Scientist: How does a minibinder grip a greasy patch edged with charged side chains? That is the problem posed by this bacterial HEPN domain-containing protein.

Target: MNEKIEIVKAWIIKADHDLGTAKITYLHIPEYRDTIAFHCQQAVEKYLKAYLYHLEIVFNKSHDLIYLLDLISQQDLFSKEWYDKASSIQNYSVQLRYPNIVIELSDLEIQNSLKIAKEFRDLIIKKLNYNVEFNPIIN

Starting binder: MKSREDRIVLRMLETLVEKDGSFRKILNLVLAKGEVSPLARAFVSDFLADEYGIDDEDFFGLQ

This is the structural model for those sequences.
């Protein structure tokens, strides 16, 4: 069993926990918009980290999705569309960490965040081509 | 594990396993190999910080 494959799977599993949490929260408590957005950003961050480990690219600890995409681009260039998607959710992890900061998010923005996180998942899973345990809540 | 740093990273990995038993497979692979790869070292450090807020300083700064 390859150590790298297990590391990559660990990030995917945790990313799926974040996305699943966001999706379940949206279905049952859609008013928790900042929480849903946070988990969407966290899911994408972990999917991108999984891919960086797959590519064996060393990176600094970061919540910056654009930084992670820039590193990936050294071996696999993502289109501008994906940078725009990452940029749109980039700040959800930072602002939530400071309880005195209020982010007003529309229902449409939350739906877009969920869609973006799923799109990144589908892309990364396809690129990895690994057998990863499917999380039924995500689909 | 020969190096001091490898032993510290192994303790960090054991901490991850205590948090989530699914990491035991990675621990067993590291133990069987007898050394900590650069990928495994980076992973354990990043994952502890990212998921549990535990910095390397908690393991290295007291050494």
């Amino acid at each position: 069993m390859n150590e790298k494959i297990e590391i990559v799977k660990a990030w995917i599993i945790k990313a799926d926990h974040d996305l699943g949490t966001a999706k379940i929260t949206y279905l049952h408590i859609p008013e928790y918009r900042d929480t849903i957005a946070f988990h969407c950003q966290q899911a994408v961050e972990k999917y991108l980290k999984a891919y960086l480990y797959h590519l064996e690219i060393v990176f600094n600890k970061s919540h910056d999705l654009i930084y992670l995409l820039d590193l990936i681009s050294q071996q696999d260039l993502f289109s501008k569309e994906w940078y725009d998607k990452a940029s749109s959710i980039q700040n959800y992890s930072v602002q939530l960490r400071y309880p005195n900061i209020v982010i007003e998010l529309s229902d449409l923005e939350i739906q877009n965040s969920l869609k973006i996180a799923k799109e990144f998942r589908d892309l990364i899973i396809k690129k990895l081509n690994y057998n990863v345990e499917f999380n039924p809540i995500i689909n | 594990m020969k190096s001091r740093e490898d032993r510290i990273v192994l303790r960090m990995l054991e901490t991850l396993v205590e948090k989530d038993g699914s990491f035991r497979k990675i621990l067993n692979l590291v133990l069987a190999k007898g050394e900590v790869s650069p990928l495994a070292r980076a992973f354990v450090s990043d994952f502890l910080a990212d998921e549990y807020g535990i910095d390397d300083e908690d393991f290295f700064g007291l050494q």

Colleague: Every structure and change in binding here comes from computation, not measurement.

Scientist: Round one combines L29F, S45E, D46A and E51S. In that order, the original residues touch the target's first three residues; its Lys61; its Trp11, Lys49 and Lys61; and its Lys46. Is the set positive, negative or null for affinity?

Colleague: Strongly negative, by prediction, with no reliable binding geometry. Removing two salt bridges may contribute, but no single substitution can be blamed.

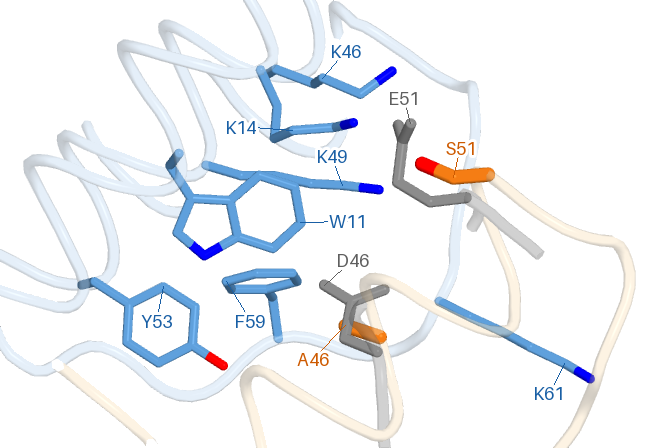
D46A and E51S near target Trp11, Lys46 and Lys49, with old side chains gray, new ones orange and target residues blue. Each close-up shows one of several predicted models, with close polar atoms joined by dashes; a bond that most other predictions lack is treated as absent in the text.

Scientist: Binder Asp50 pairs with target Lys49 but sits near the like-charged Glu45. Does D50R weaken or strengthen binding?

Colleague: It weakens predicted binding greatly, leaving the pose uncertain. A long, positive side chain probably suits the nearby lysines poorly.

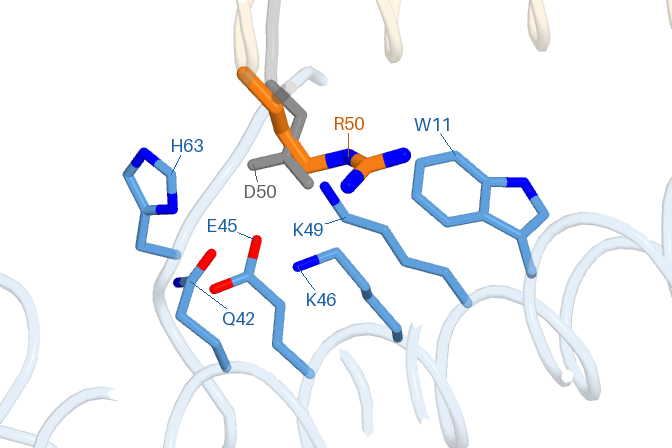
D50R, overlaid on the earlier pose, near target Glu45, Lys46 and Lys49.

Scientist: Does D50Y, replacing that same aspartate, bring stronger binding than the start?

Colleague: No, modelled binding weakens. Tyrosine contacts target Trp11, Lys61 and His63 and hydrogen-bonds to Lys49 and the Ser62 backbone. Binder Asp46 gains a bond to target Tyr53, but both salt bridges to target Lys49 disappear, perhaps outweighing the gains.

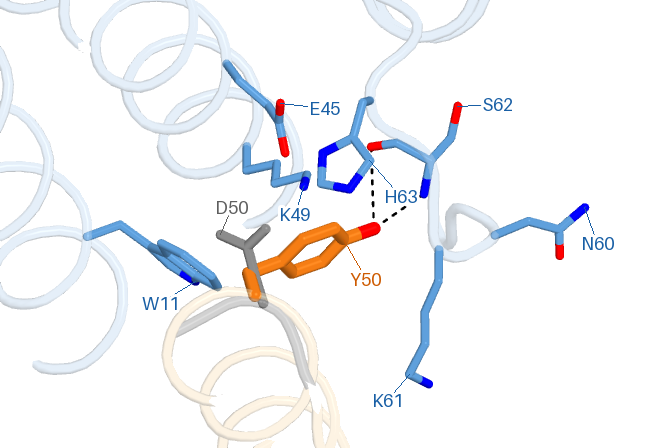
D50Y among target Trp11, Lys49, Ser62 and His63.

Scientist: Binder Asp20, in a loop, forms a salt bridge with target Lys14. How would you rate D20G?

Colleague: Very negative, the prediction says, and the binder has no dependable placement. Glycine removes the charge and may also loosen the loop.

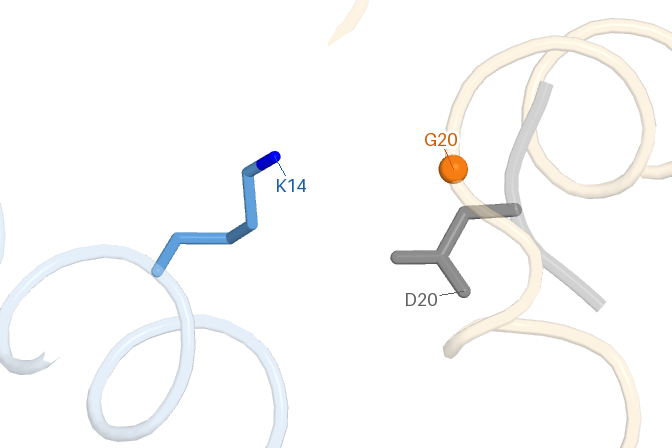
D20G beside target Lys14.

Scientist: Asp46, in binder helix 3, touches target Trp11 and Lys61 and pairs with Lys49. Does D46Q weaken or strengthen binding?

Colleague: It strengthens predicted binding, giving the best design so far. Glutamine gives up the salt bridge but hydrogen-bonds to target Tyr53 and the Phe59 backbone. Its longer reach and ability to donate hydrogen bonds may help here.

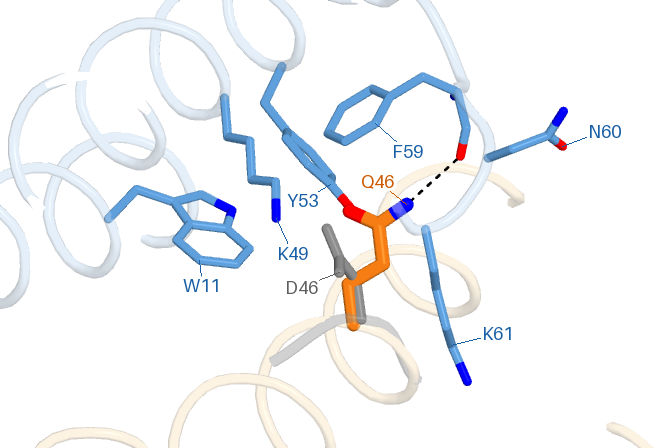
D46Q among target Trp11, Lys49, Tyr53 and Phe59.

Scientist: Next come I26M, L29M, A42G and Q46M. Binder Ile26 rests on target Glu6 and Ile7, and binder Leu29 on target Met1 and Glu3; binder Ala42 and Gln46 bond to target Tyr53. Does the set beat the best design so far?

Colleague: No, computed binding falls sharply. Binder Met46 still packs but lacks glutamine's hydrogen bonds, Gly42 only grazes the target, and Met26 loses target Glu6. Any of these could matter.

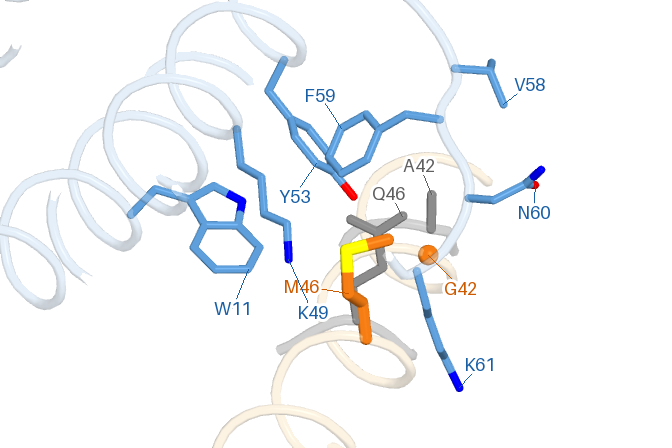
Q46M and A42G near target Trp11, Tyr53 and Phe59.

Scientist: Leu39, in binder helix 3, lies against target Lys4, Tyr53 and Glu56. Is L39Y positive, negative or null?

Colleague: Heavily negative for expected affinity. Tyrosine hydrogen-bonds to target Glu56 but leaves Lys4, and binder Ala42 loses its backbone bond to target Tyr53. The ring may be too bulky.

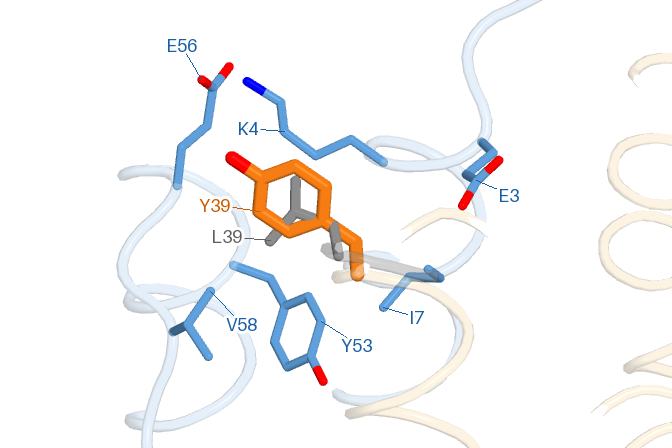
L39Y near target Lys4, Tyr53 and Glu56.

Scientist: Does Q46R, replacing the glutamine bonded to target Tyr53 and Phe59, weaken or strengthen binding?

Colleague: It weakens modelled binding severely, and no trustworthy complex emerges. Target Lys49 and Lys61 plausibly repel the arginine.

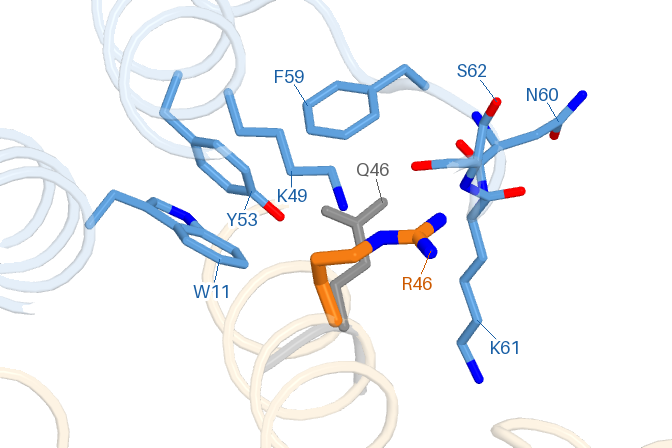
Q46R, overlaid on the earlier pose, near target Lys49 and Lys61.

Scientist: Does L39T, shrinking the leucine against target Lys4, Tyr53 and Glu56, bring stronger binding?

Colleague: No, predicted binding weakens. Threonine reaches only target Tyr53, and is probably too short and polar for this space.

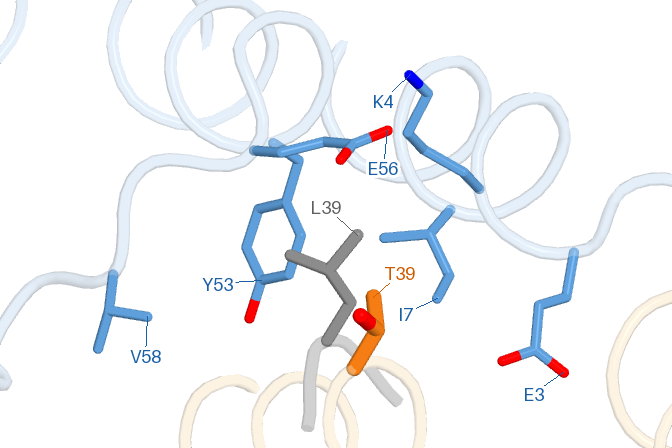
L39T near target Lys4, Tyr53 and Glu56.

Scientist: Lys33, in binder helix 2, makes a salt bridge with target Glu3. Rate K33Q for affinity.

Colleague: Null, by prediction, so lysine stays. Glutamine hydrogen-bonds to the same glutamate, apparently a fair exchange.

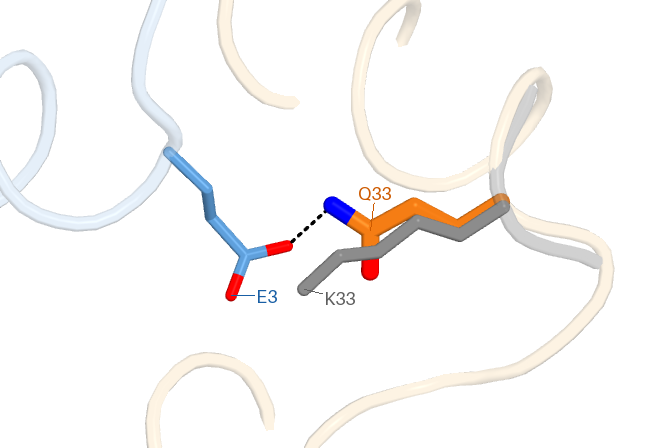
K33Q beside target Glu3.

Scientist: Now take V30Y, S37H, F43Q and F47M. Binder Val30 skims target Glu3, and binder Ser37 bonds to it. Binder Phe43 covers target Ile7, Ala10, Trp11 and Tyr53, while binder Phe47 meets target Trp11 and Lys14. Weaker or stronger?

Colleague: Far weaker, as computed, with no settled pose. Making position 43 polar is a plausible cause, though the four effects are entangled.

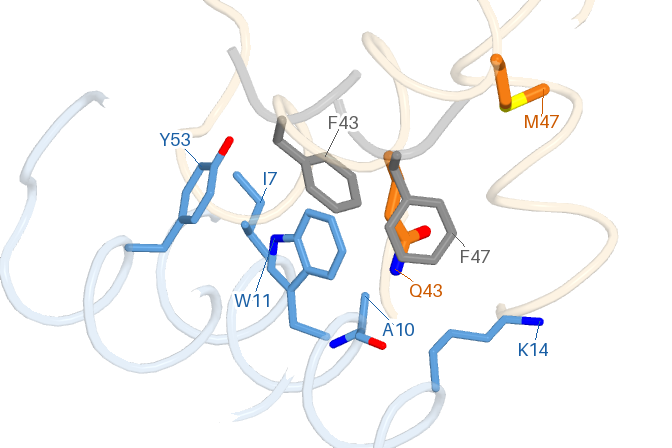
F43Q and F47M, overlaid on the earlier pose, near target Ile7, Trp11 and Tyr53.

Scientist: Does F47M alone, replacing the ring against target Trp11 and Lys14, bring stronger binding?

Colleague: Yes, much stronger binding is predicted, and it carries forward alongside D46Q. Methionine keeps both contacts and adds target Ala10, although binder Leu29 and Lys33 let go of target Glu3. A flexible hydrophobic chain probably fits beside the tryptophan better than a rigid ring. A poor combination can thus conceal a useful substitution.

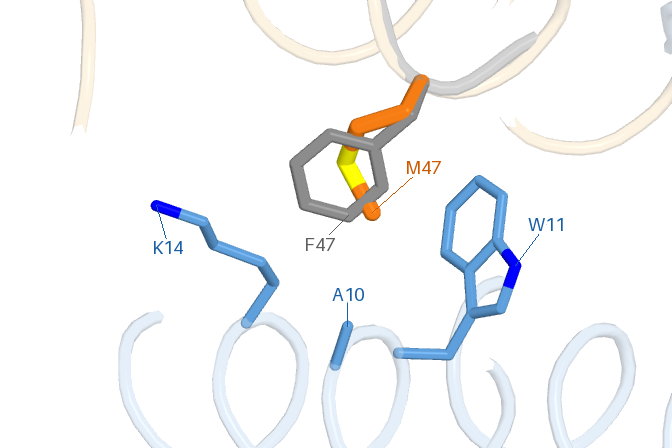
F47M against target Ala10, Trp11 and Lys14.

Scientist: Rate L29A, V44A, D50S and F60D together. Binder Leu29 now touches target Glu6, and binder Asp50 touches target Trp11 and Lys49. Binder Val44 and Phe60 make no lasting contact.

Colleague: Positive for predicted affinity, so all four join the best design so far. Binder Ala29 meets target Met1 and Glu3, and binder Lys33 regains its salt bridge. Binder Ser50 stays on target Trp11, shedding both the attraction to Lys49 and the repulsion from Glu45. That trade may help, but the credit can't be divided.

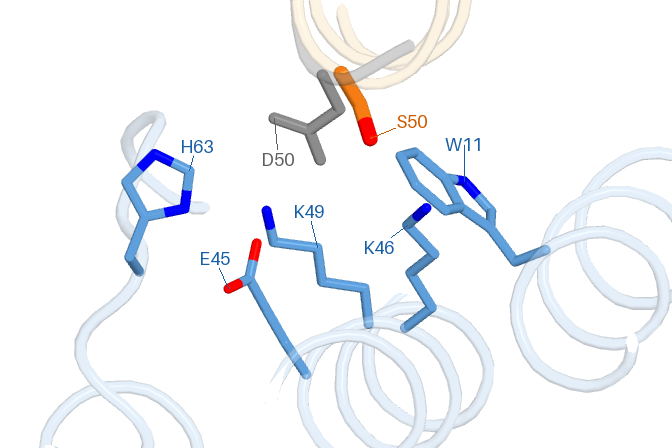
D50S near target Trp11, Glu45 and Lys49.

Scientist: What about D20M, V30H, F43R and E51Q? Binder Asp20 and Glu51 pair with target Lys14 and Lys46, binder Val30 brushes target Glu3, and binder Phe43 covers the hydrophobic patch. Does binding weaken or strengthen?

Colleague: It is expected to weaken drastically, and the binder can't be placed reliably. Losing two salt bridges and putting a charge on that patch could each hurt.

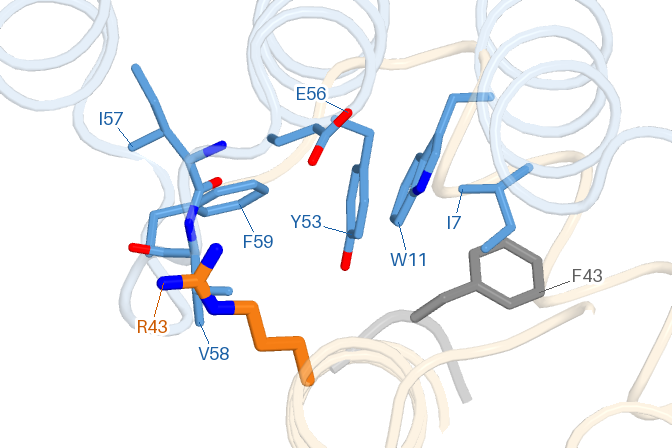
F43R, overlaid on the earlier pose, near target Ile7, Trp11 and Tyr53.

Scientist: Consider F23Y, N28S, F43L and Q46I. Binder Phe23 lies on target Ala10 and Lys14, binder Asn28 has no regular partner, and binder Phe43 and Gln46 both touch target Trp11. Does stronger binding result?

Colleague: No, modelled binding is far weaker, with no convincing arrangement. Reduced packing at 43 or the lost hydrogen bond at 46 might contribute, but neither is isolated.

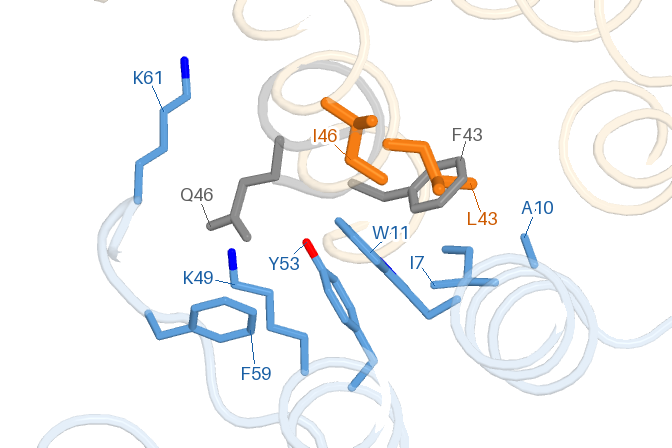
Q46I and F43L, overlaid on the earlier pose, near target Trp11, Tyr53 and Phe59.

Scientist: Binder Leu39 still contacts target Lys4, Tyr53 and Glu56. Is L39I positive, negative or null?

Colleague: Null, as computed, and leucine remains. Isoleucine loses target Lys4 but holds the other two, so similar size and greasiness seem sufficient.

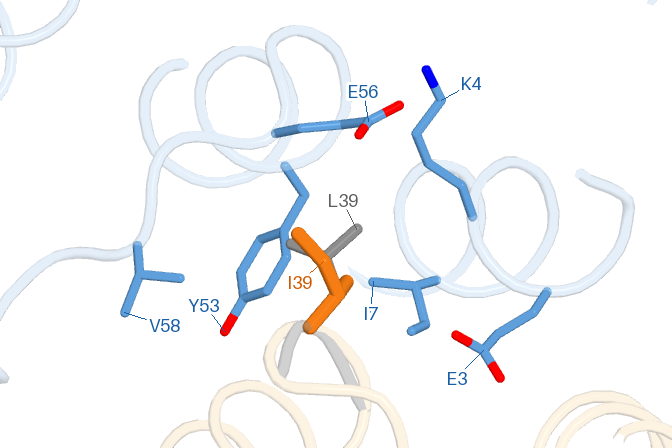
L39I near target Lys4, Tyr53 and Glu56.

Scientist: Ala49, in binder helix 3, touches target Lys61. Does A49Q weaken or strengthen binding?

Colleague: Neither; predicted binding is steady, and alanine stays. Glutamine touches the same lysine, and its extra length apparently finds nothing new.

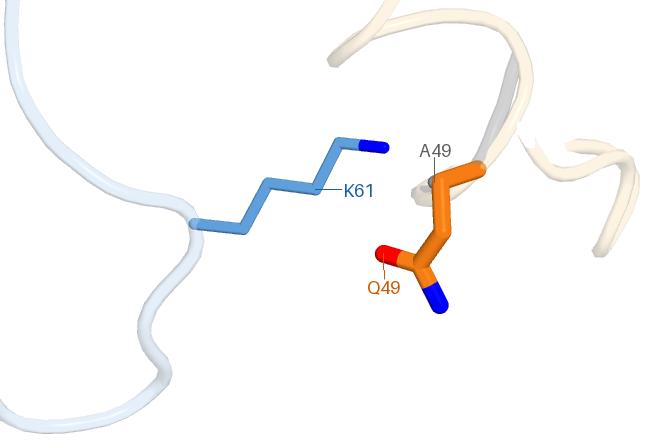
A49Q beside target Lys61.

Scientist: Binder Gln46 contacts target Trp11, Phe59 and Lys61, bonding to the phenylalanine's backbone. Does the reversal, Q46D, bring stronger binding?

Colleague: No, expected binding roughly matches the best design so far, which keeps glutamine. Aspartate trades that bond for the salt bridge with target Lys49. Glutamine already lacks its bond to target Tyr53 in this background, which may explain why its earlier advantage fades.

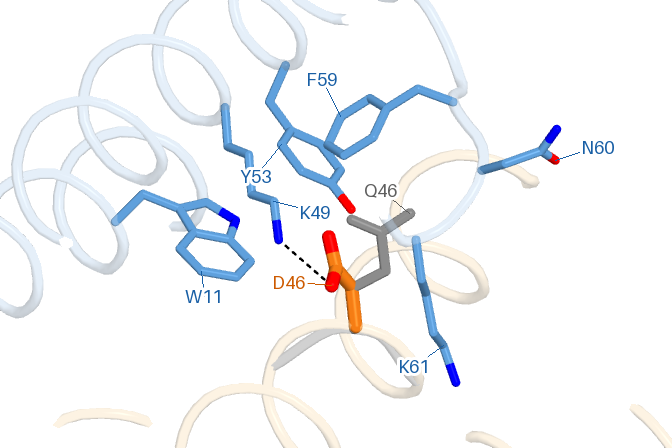
Q46D among target Trp11, Lys49 and Phe59.

Scientist: Lys25, in binder helix 2, leans on target Glu6. How does K25T rate?

Colleague: Null for modelled affinity, so it isn't kept. Threonine retains that contact, suggesting the charge matters little. Binder Asn28 picks up target Met1, while binder Phe23 loses target Ala10.

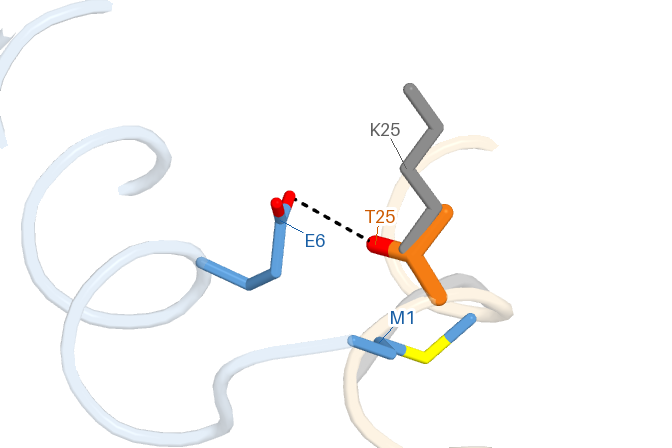
K25T near target Met1 and Glu6.

Scientist: Which design comes out best overall?

Colleague: The one carrying L29A, V44A, D46Q, F47M, D50S and F60D. It has a confidently modelled interface and far stronger predicted binding than the start.

Its sequence: MKSREDRIVLRMLETLVEKDGSFRKILNAVLAKGEVSPLARAFASQMLASEYGIDDEDFDGLQ

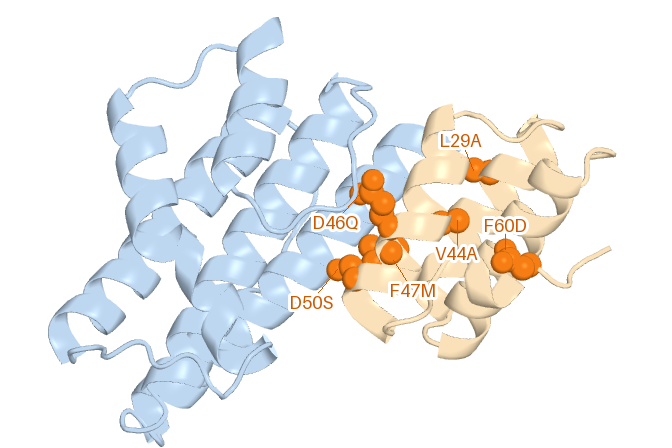
The final complex, with the target pale blue, the binder pale orange and side chains that differ from the start as orange spheres.

Scientist: So what does this target want from a binder?

Colleague: The predictions favor a hydrophobic face on binder helix 3 against target Ile7, Ala10, Trp11 and Tyr53. That means flexible methionine at 47, and leucine or isoleucine at 39 rather than tyrosine or threonine. Binder Phe43 looks central, though it is only ever replaced in combinations.

Around that face, they favor binder Asp20 opposite target Lys14, and glutamine or aspartate at binder position 46. Small, neutral serine suits position 50, at least with its accompanying substitutions, while positions 25, 33 and 49 tolerate the polar replacements tried. They argue against tyrosine at 50, and especially against arginine at 46 or 50, beside the target's lysines.